# A three-helix minibinder against a Tat signal sequence protein

The starting design is a 63-residue minibinder that rests its first helix and the following loop against the target, with further contacts from helices 2 and 3. The target is a bacterial protein annotated as a Tat (twin-arginine translocation) pathway signal sequence, possibly just one domain of it.

Target: MSLPSQTPVSPETPTLPRRLLLRMAAAAGSVTAAVLAGCGFSGRPAARSEADMAFRRVAARHLYNRYNNRIYRGMLPPMLYAVGTLEVNLAANGQVRSVRWMRGPTHVPEVMREIETMVRSAAPFPSPGGRGGRYVDTWLWDRSGRFQLDSLTEGQLRA

Starting binder: MENLDYLYLNLYYFIKMKAEKKGGFDPDFSIEDFSDEELKEIIKEMLKYLSKEDIEEFLKFLE

Modelled complex:
Amino acid sequence: MSLPSQTPVSPETPTLPRRLLLRMAAAAGSVTAAVLAGCGFSGRPAARSEADMAFRRVAARHLYNRYNNRIYRGMLPPMLYAVGTLEVNLAANGQVRSVRWMRGPTHVPEVMREIETMVRSAAPFPSPGGRGGRYVDTWLWDRSGRFQLDSLTEGQLRA
Amino acid sequence: MENLDYLYLNLYYFIKMKAEKKGGFDPDFSIEDFSDEELKEIIKEMLKYLSKEDIEEFLKFLE
């Protein structure tokens, strides 16, 4: 296994994880890189291609344009009312073939149904090209019924 | 506790918020690239970087 189990006793002033990053001696220099190394991952999962990541942003902006009056503006509250990861399977022409919750906010099934309806009603999406494609994003849903998508999120306020 | 996905995802975003304020979080990191098992392990490692005060703050939101 991996790095020593010890964590820094106290972080430096600028960032909480900075001490750990320095111990990794020019690793990626981020908490996520340090965490992946500390978990014993041989590396990140196979990354989505640049085209897939670009399409994720295109699809997310499509939803933002379609539901502009539903977007939570600014930083979200520190606790999310609902949060879930949804896979949208798109045809080449942008029609929605299917939706699947990879991680569903099952404690609020009404929010799940609303998100599914919003996604289907936003069809057609911009074309994913080829034989179709998948759009995967995490929905950060506030109690107000406004949301952000993780791909475009402005982050959360400290409480 | 009813929904483990709800808890783990909220905890992940809480930790992300704390790390972003301190400038130590990769903006390209995305939980959609990881299995649930991998994400839980990542969250366990990230918890080691929270102060006791941060943990207490999160627990108050669960009340």

On helix 1, binder Y6, L9, N10 and Y13 cover a mostly nonpolar surface around target M79, L80, V83 and L140. Binder E32, D33 and D36 form salt bridges with target R56, R48 and R103, respectively, and helix 3 leans on target P78 and M79. All structures and binding effects here come from computation, not experiment.

## Helix 1 and its flanking loops

The first design combines Y6F, N10S and M17R. Binder Y6 and N10 both touch target M79 and hydrogen-bond to the target L80 backbone, while M17 touches target L157. The modelled interaction is about unchanged, so the starting design remains the current lead. In a shifted pose, F6 lies along target residues 79–83 and R17 reaches target M75 and L76. The broader packing may offset the two lost hydrogen bonds to that backbone.

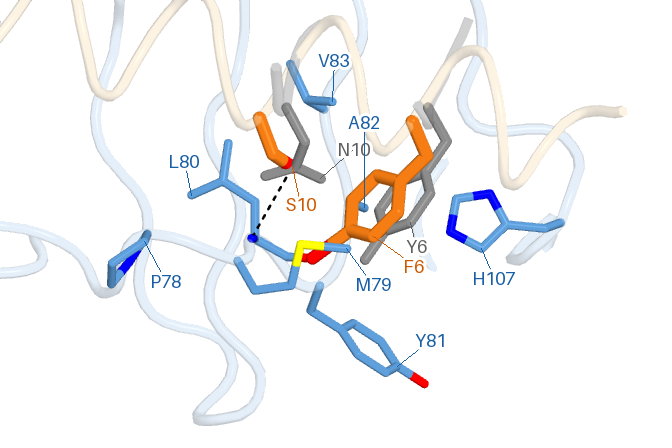
Y6F and N10S beside target P78–V83 and H107, with old side chains gray, new ones orange and target residues blue. Here and below, any dashes link polar atoms that lie close in one sampled model; the discussion ignores those that don't recur across predictions.

Next, Y6F comes with L9F and M17F, replacing side chains that touch target M79, V83 and L157, respectively. The modelled interaction gets weaker, and no reliable pose emerges. Two extra rings may crowd this face of the helix.

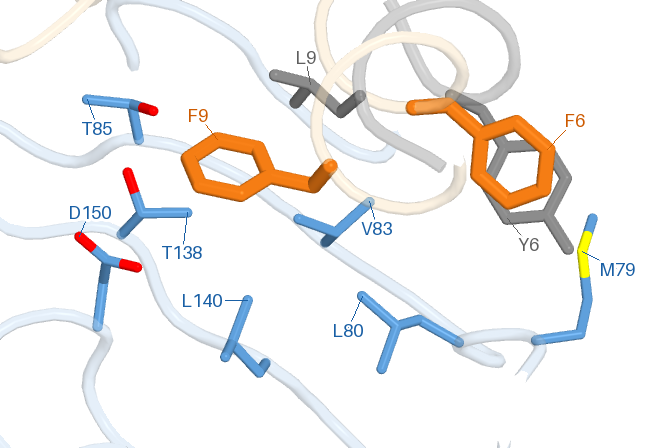
Y6F and L9F laid onto the earlier pose, near target M79, L80, V83 and L140.

N3T, E20S and E57L alter the periphery: N3 hydrogen-bonds to target T106, E20 grazes target G155, and E57 has no steady partner. The result is a weaker modelled interaction with uncertain placement. Removing two acids might hurt against an arginine-rich target, but the contacts don't establish a cause.

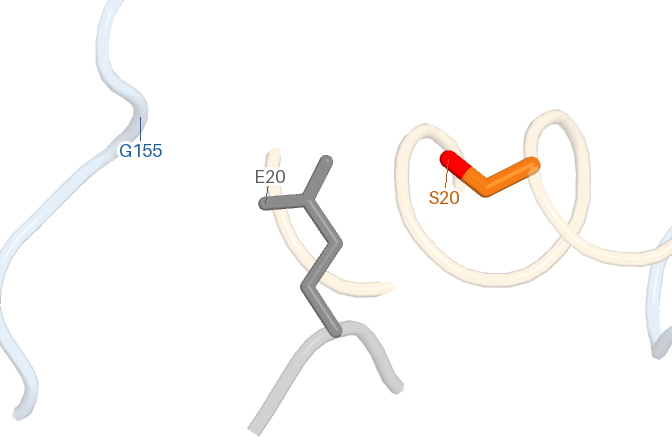
E20S laid onto the earlier pose, beside target G155.

Another design carries N10L, M17F and D33P. In the current lead, N10 bonds to the target L80 backbone, M17 meets target L157, and D33 pairs with target R48. The modelled interaction weakens, leaving no dependable pose. Leucine cannot make asparagine's side-chain hydrogen bond and proline cannot form a salt bridge, so either loss could contribute.

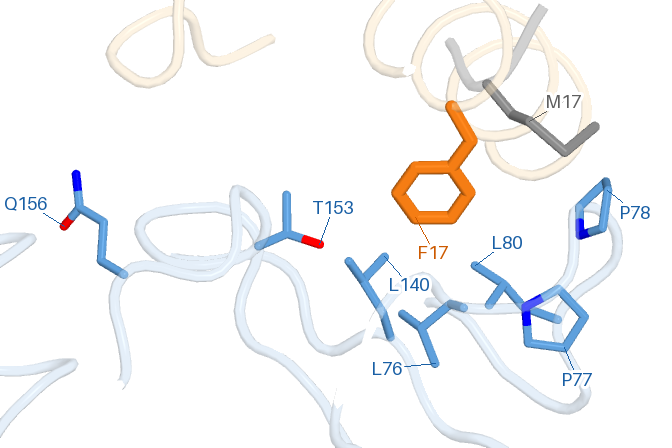
M17F among target L76, P77, P78, L80 and Q156.

Y13H, S30N and E32R come together. Y13 sits against target V83, T138 and L140 and bonds to target D150, S30 makes only glancing contacts, and E32 pairs with target R56. This gives a weaker modelled interaction. The pose is unresolved, but an arginine facing target R56 would plausibly be repelled.

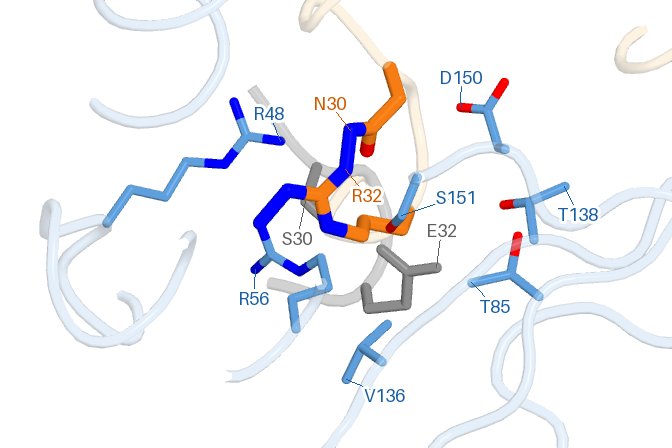
E32R and S30N near target R48, R56, V136 and D150.

With N3H, K22V and G24I, the contacts involved are N3's hydrogen bond to target T106 and G24's backbone bond to target V31; K22 has no regular partner. The modelled interaction holds about level, and the current lead stays. Both bonds disappear as the binder shifts, and I24 just brushes target L21, suggesting that neither bond is essential.

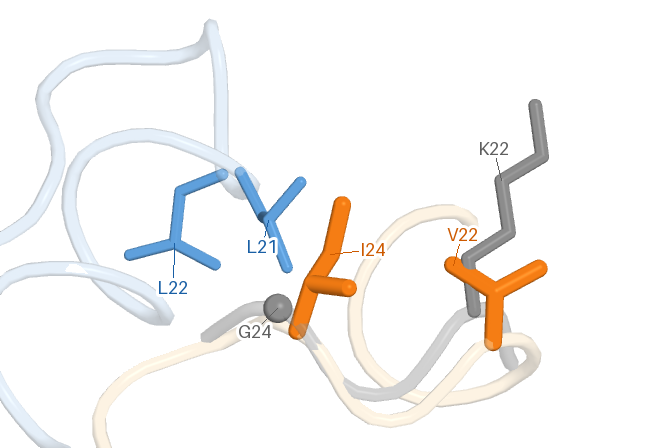
G24I and K22V near target L21 and L22, with the old binder laid onto the new pose.

L9E, I31L and S35A surround target R103. Binder L9 rests on it and on target V83, the I31 backbone bonds to it, and S35 skims it. Here the modelled interaction gets weaker, with no trustworthy pose. One likely cost is putting a charge against the target's nonpolar V83.

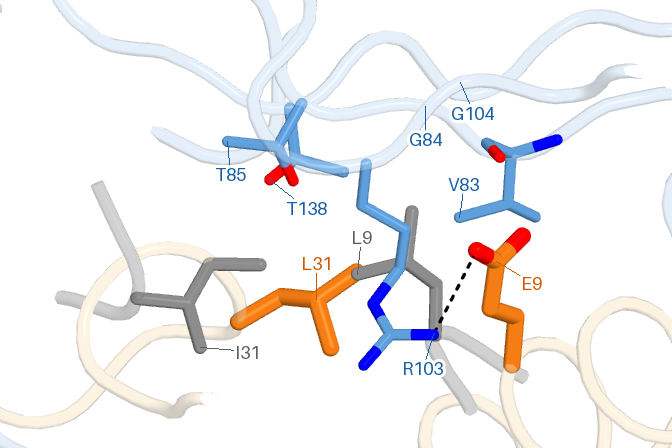
L9E and I31L around target V83, T85 and R103.

Y13H returns alongside D26E and F29W. Y13 covers target V83 and L140, while D26 and F29 both touch target T32. The modelled interaction comes out weaker. The binder moves, H13 now sits by target L76, P78 and L80, and neither new loop residue keeps a steady contact. Histidine may fill the tyrosine's site poorly, though the loop losses could matter as much.

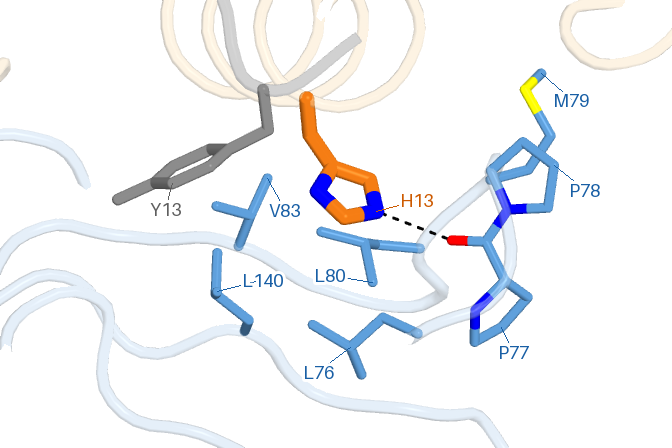
Y13H with target L76–L80, V83 and L140.

## Helix 2, the acidic loop and the helix 1 face

D5E, L7I and Y49L change lightly engaged positions: D5 grazes target R103, L7 has no steady contact, and Y49 skims target V31 and V35. The modelled interaction gets stronger, and this design becomes the current lead with all three mutations. E5 now lies against target R103, while I7 and L49 remain little involved. The shifted pose also adds hydrogen bonds from binder S30 to target R48 and from the D33 backbone to target R44. Glutamate's longer reach may help, but its share isn't isolated.

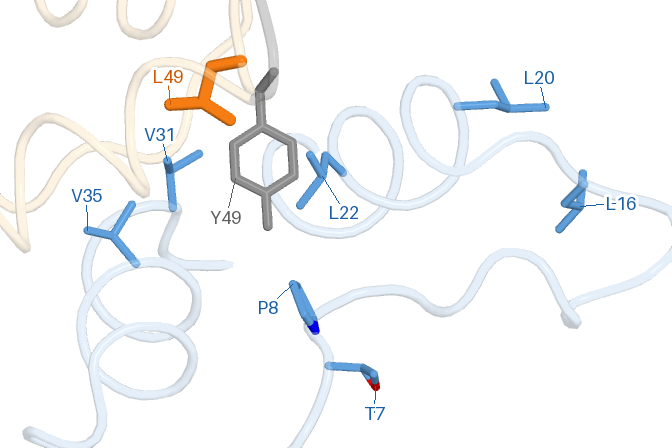
Y49L with target L20, L22, V31 and V35.

On that background come Y6F, M17R and I42K. Y6 bonds to the target L80 backbone, M17 now touches target M75, and I42 rests on target C39 and F41. The modelled interaction is far weaker, and the binder cannot be placed reliably. Since Y6F and M17R appeared earlier in a neutral design, suspicion falls on lysine meeting a nonpolar patch in this particular pose.

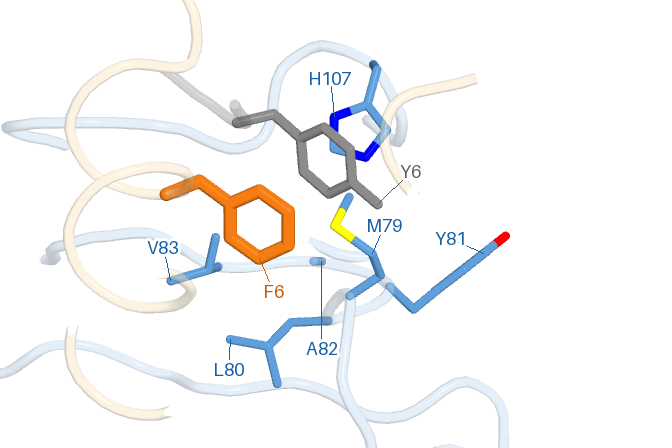
Y6F laid onto the earlier pose, against target M79–V83 and H107.

The next combination is E20Y, E32S and L49Y. E20 pairs with target R158, E32 with target R48 and R56, and L49 lightly meets target V31 and V35. A large weakening of the modelled interaction follows. No clear pose is available, but removing the acids behind those salt bridges is a plausible cause.

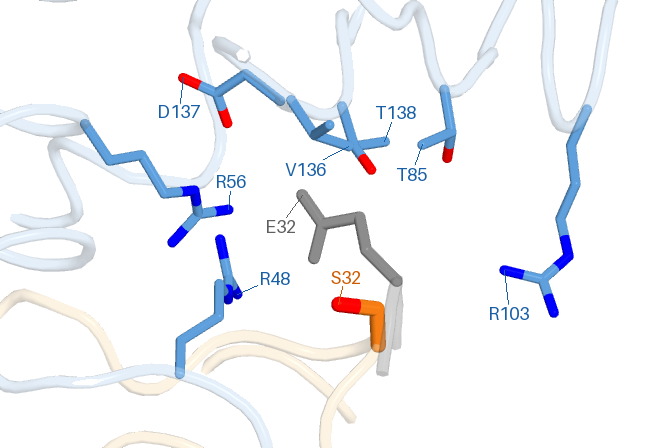
E32S laid onto the earlier pose, near target R48, R56, T85 and V136.

E20K, I31F and E32D alter the same two salt-bridging acids, plus I31, whose backbone bonds to target R103. Again the modelled interaction gets much weaker, without a settled pose. K20 may repel target R158, aspartate may be too short to reach both of E32's partners, or F31 may be too bulky.

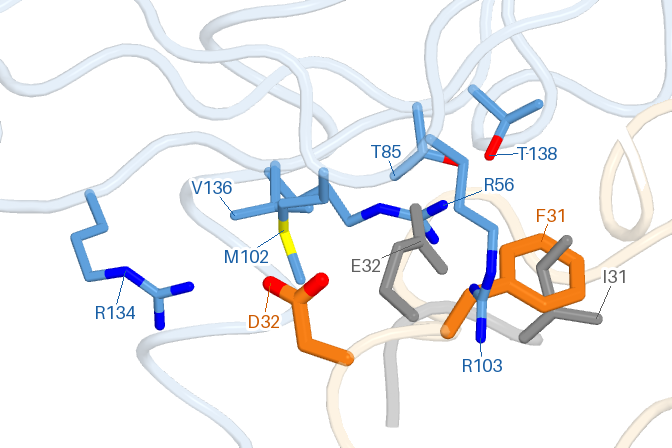
E32D and I31F laid onto the earlier pose, near target R56, T85, R103 and V136.

Y6L, I42V and F61W resize three packing residues. Y6 touches target M79, L80 and H107, I42 touches target C39 and F41, and F61 covers target P78 and M79. The modelled interaction weakens sharply. With the placement uncertain, I can only suggest that position 6 misses its ring or that tryptophan overfills position 61.

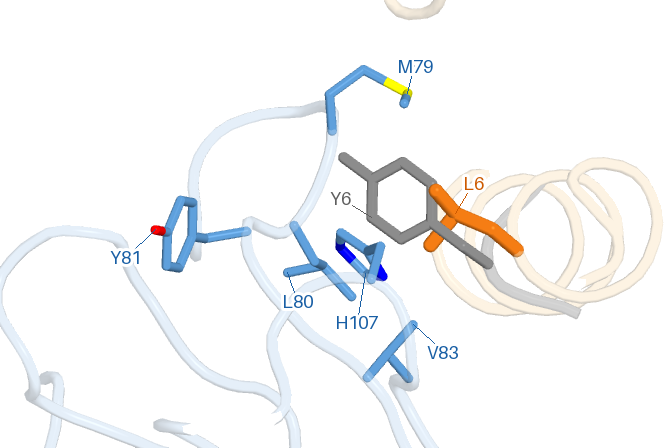
Y6L laid onto the earlier pose, beside target M79, L80, Y81 and H107.

L9A, F25Y and D26N affect L9's contact with target V83 and R103, F25's with target V31, and D26's with target T32. The design has a far weaker modelled interaction and no convincing pose. Alanine may leave a gap over target V83. That would fit a preference for leucine's size and character, although position 9 never changes alone.

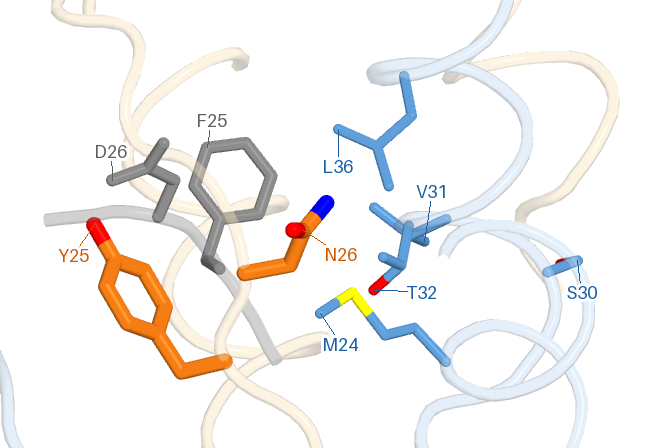
F25Y and D26N near target S30, V31, T32 and L36.

Within helix 2, the mutations are L39D, E41A and K48E. L39 and E41 only brush target R103 and C39, respectively, and K48 has no lasting contact. The modelled interaction becomes much weaker, with the pose undetermined. Those sparse contacts don't explain it; aspartate at 39 might disturb the binder's own fold.

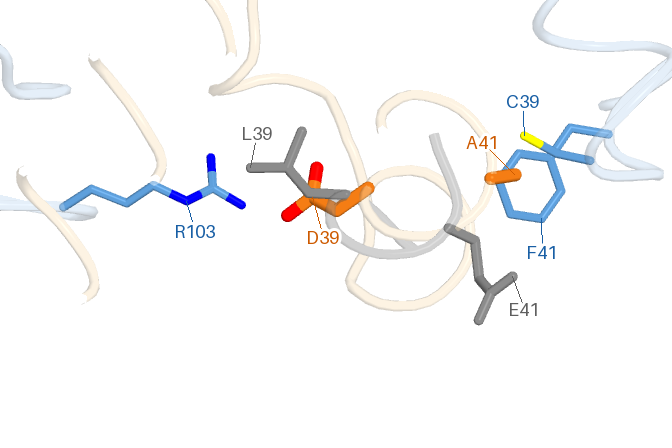
L39D and E41A laid onto the earlier pose, near target C39, F41 and R103.

E5D, S35D and L49Y restore two starting residues and add an acid. E5 lies against target R103, S35 grazes it, and L49 skims target V31 and V35. The modelled interaction gets weaker. Neither D5 nor Y49 holds a steady contact, and in the shifted pose binder F25 and D26 lose target V31 and T32. This is consistent with E5 or L49 being useful, though S35D clouds the comparison.

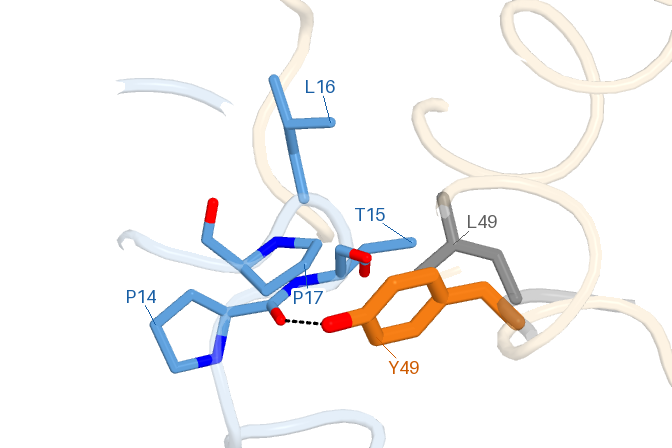
L49Y near target P14–P17, with the old binder laid onto the new pose.

## Around the target's M75–L80 loop

Y6F and M17R are now joined by E20I. In the current lead, Y6 bonds to the target L80 backbone, M17 touches target M75, and E20 rests on target L157 while pairing with target R158. The modelled interaction gets far stronger, and all three mutations enter the current lead.

The binder resettles with F6 against target M79, Y81, A82 and H107. R17 stretches across target M75, L76 and L157 and bonds to the target P77 backbone, while I20 meets target E154 and L157. Binder Y13 switches its hydrogen bond from target D150 to T138. The other designs pairing Y6F with M17R brought no gain, so a nonpolar residue at 20 may help the pair settle, but each of those also carried a different third mutation.

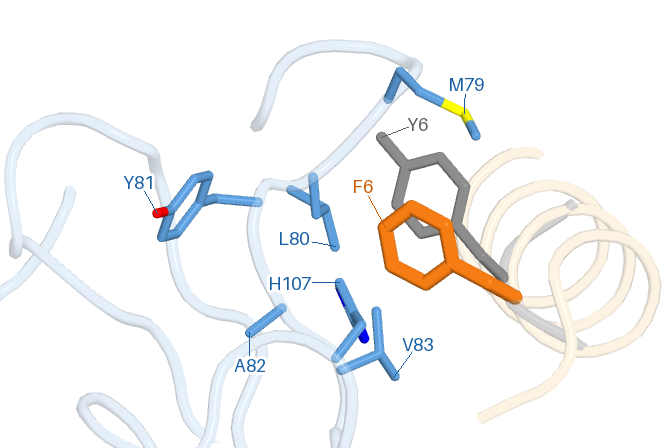
Y6F against target M79–V83 and H107, with the old binder laid onto the new pose.

G24V, I42K and F61A follow. G24 now has no steady partner, I42 touches target F41, and F61 covers target P78 and M79. The modelled interaction strengthens, making this the current lead. V24 grazes target L36, K42 makes no steady contact, and A61 keeps both of phenylalanine's partners. As the pose shifts, binder E32 gains a salt bridge to target R56. The smaller residue at 61 may allow that adjustment, and K42 may be tolerated here because this pose lets it stay clear of the nonpolar patch.

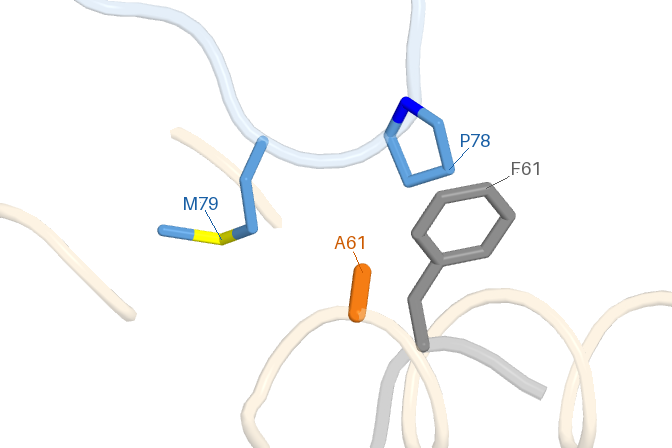
F61A beside target P78 and M79.

## The interface as a whole

That design is the best overall, with a confidently predicted interface and a far stronger modelled interaction than the start. It carries D5E, Y6F, L7I, M17R, E20I, G24V, I42K, Y49L and F61A.

Final binder: MENLEFIYLNLYYFIKRKAIKKGVFDPDFSIEDFSDEELKEKIKEMLKLLSKEDIEEFLKALE

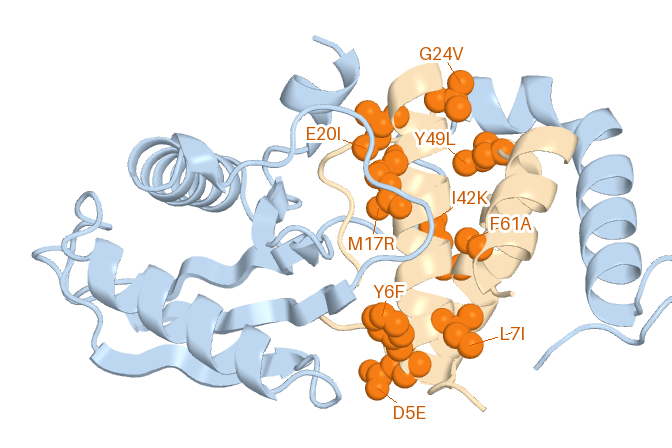
The final complex, with the target pale blue, the binder pale orange and side chains that differ from the start as orange spheres.

Every design changes three positions, so preferences for single residues are inferences. The predictions favor a helix 1 that covers the target's nonpolar surface and hydrogen-bonds to its exposed backbone. That means an aromatic ring at 6 by target M79, leucine at 9 on target V83, and tyrosine at 13 by target T138 and L140, with N10 bonding to the target L80 backbone. Farther along, they favor arginine at 17 reaching the target P77 backbone, combined with isoleucine at 20 on target L157.

Around that core, they favor acids facing the target's arginines: binder E5 and D36 at target R103, binder D28 at target R57, and binder E32 between target R48 and R56. Helix 3 covers target P78 and M79 through F58, and alanine suffices at 61.

The changes to avoid are those seen only in designs with weaker predicted binding: enlarging, shrinking or charging binder L9, putting histidine at 13 or phenylalanine at 17, and shortening, neutralizing or reversing E32. Lysine at 42 appears in both a large predicted loss and a gain, so it has to be judged together with the pose and the mutations around it.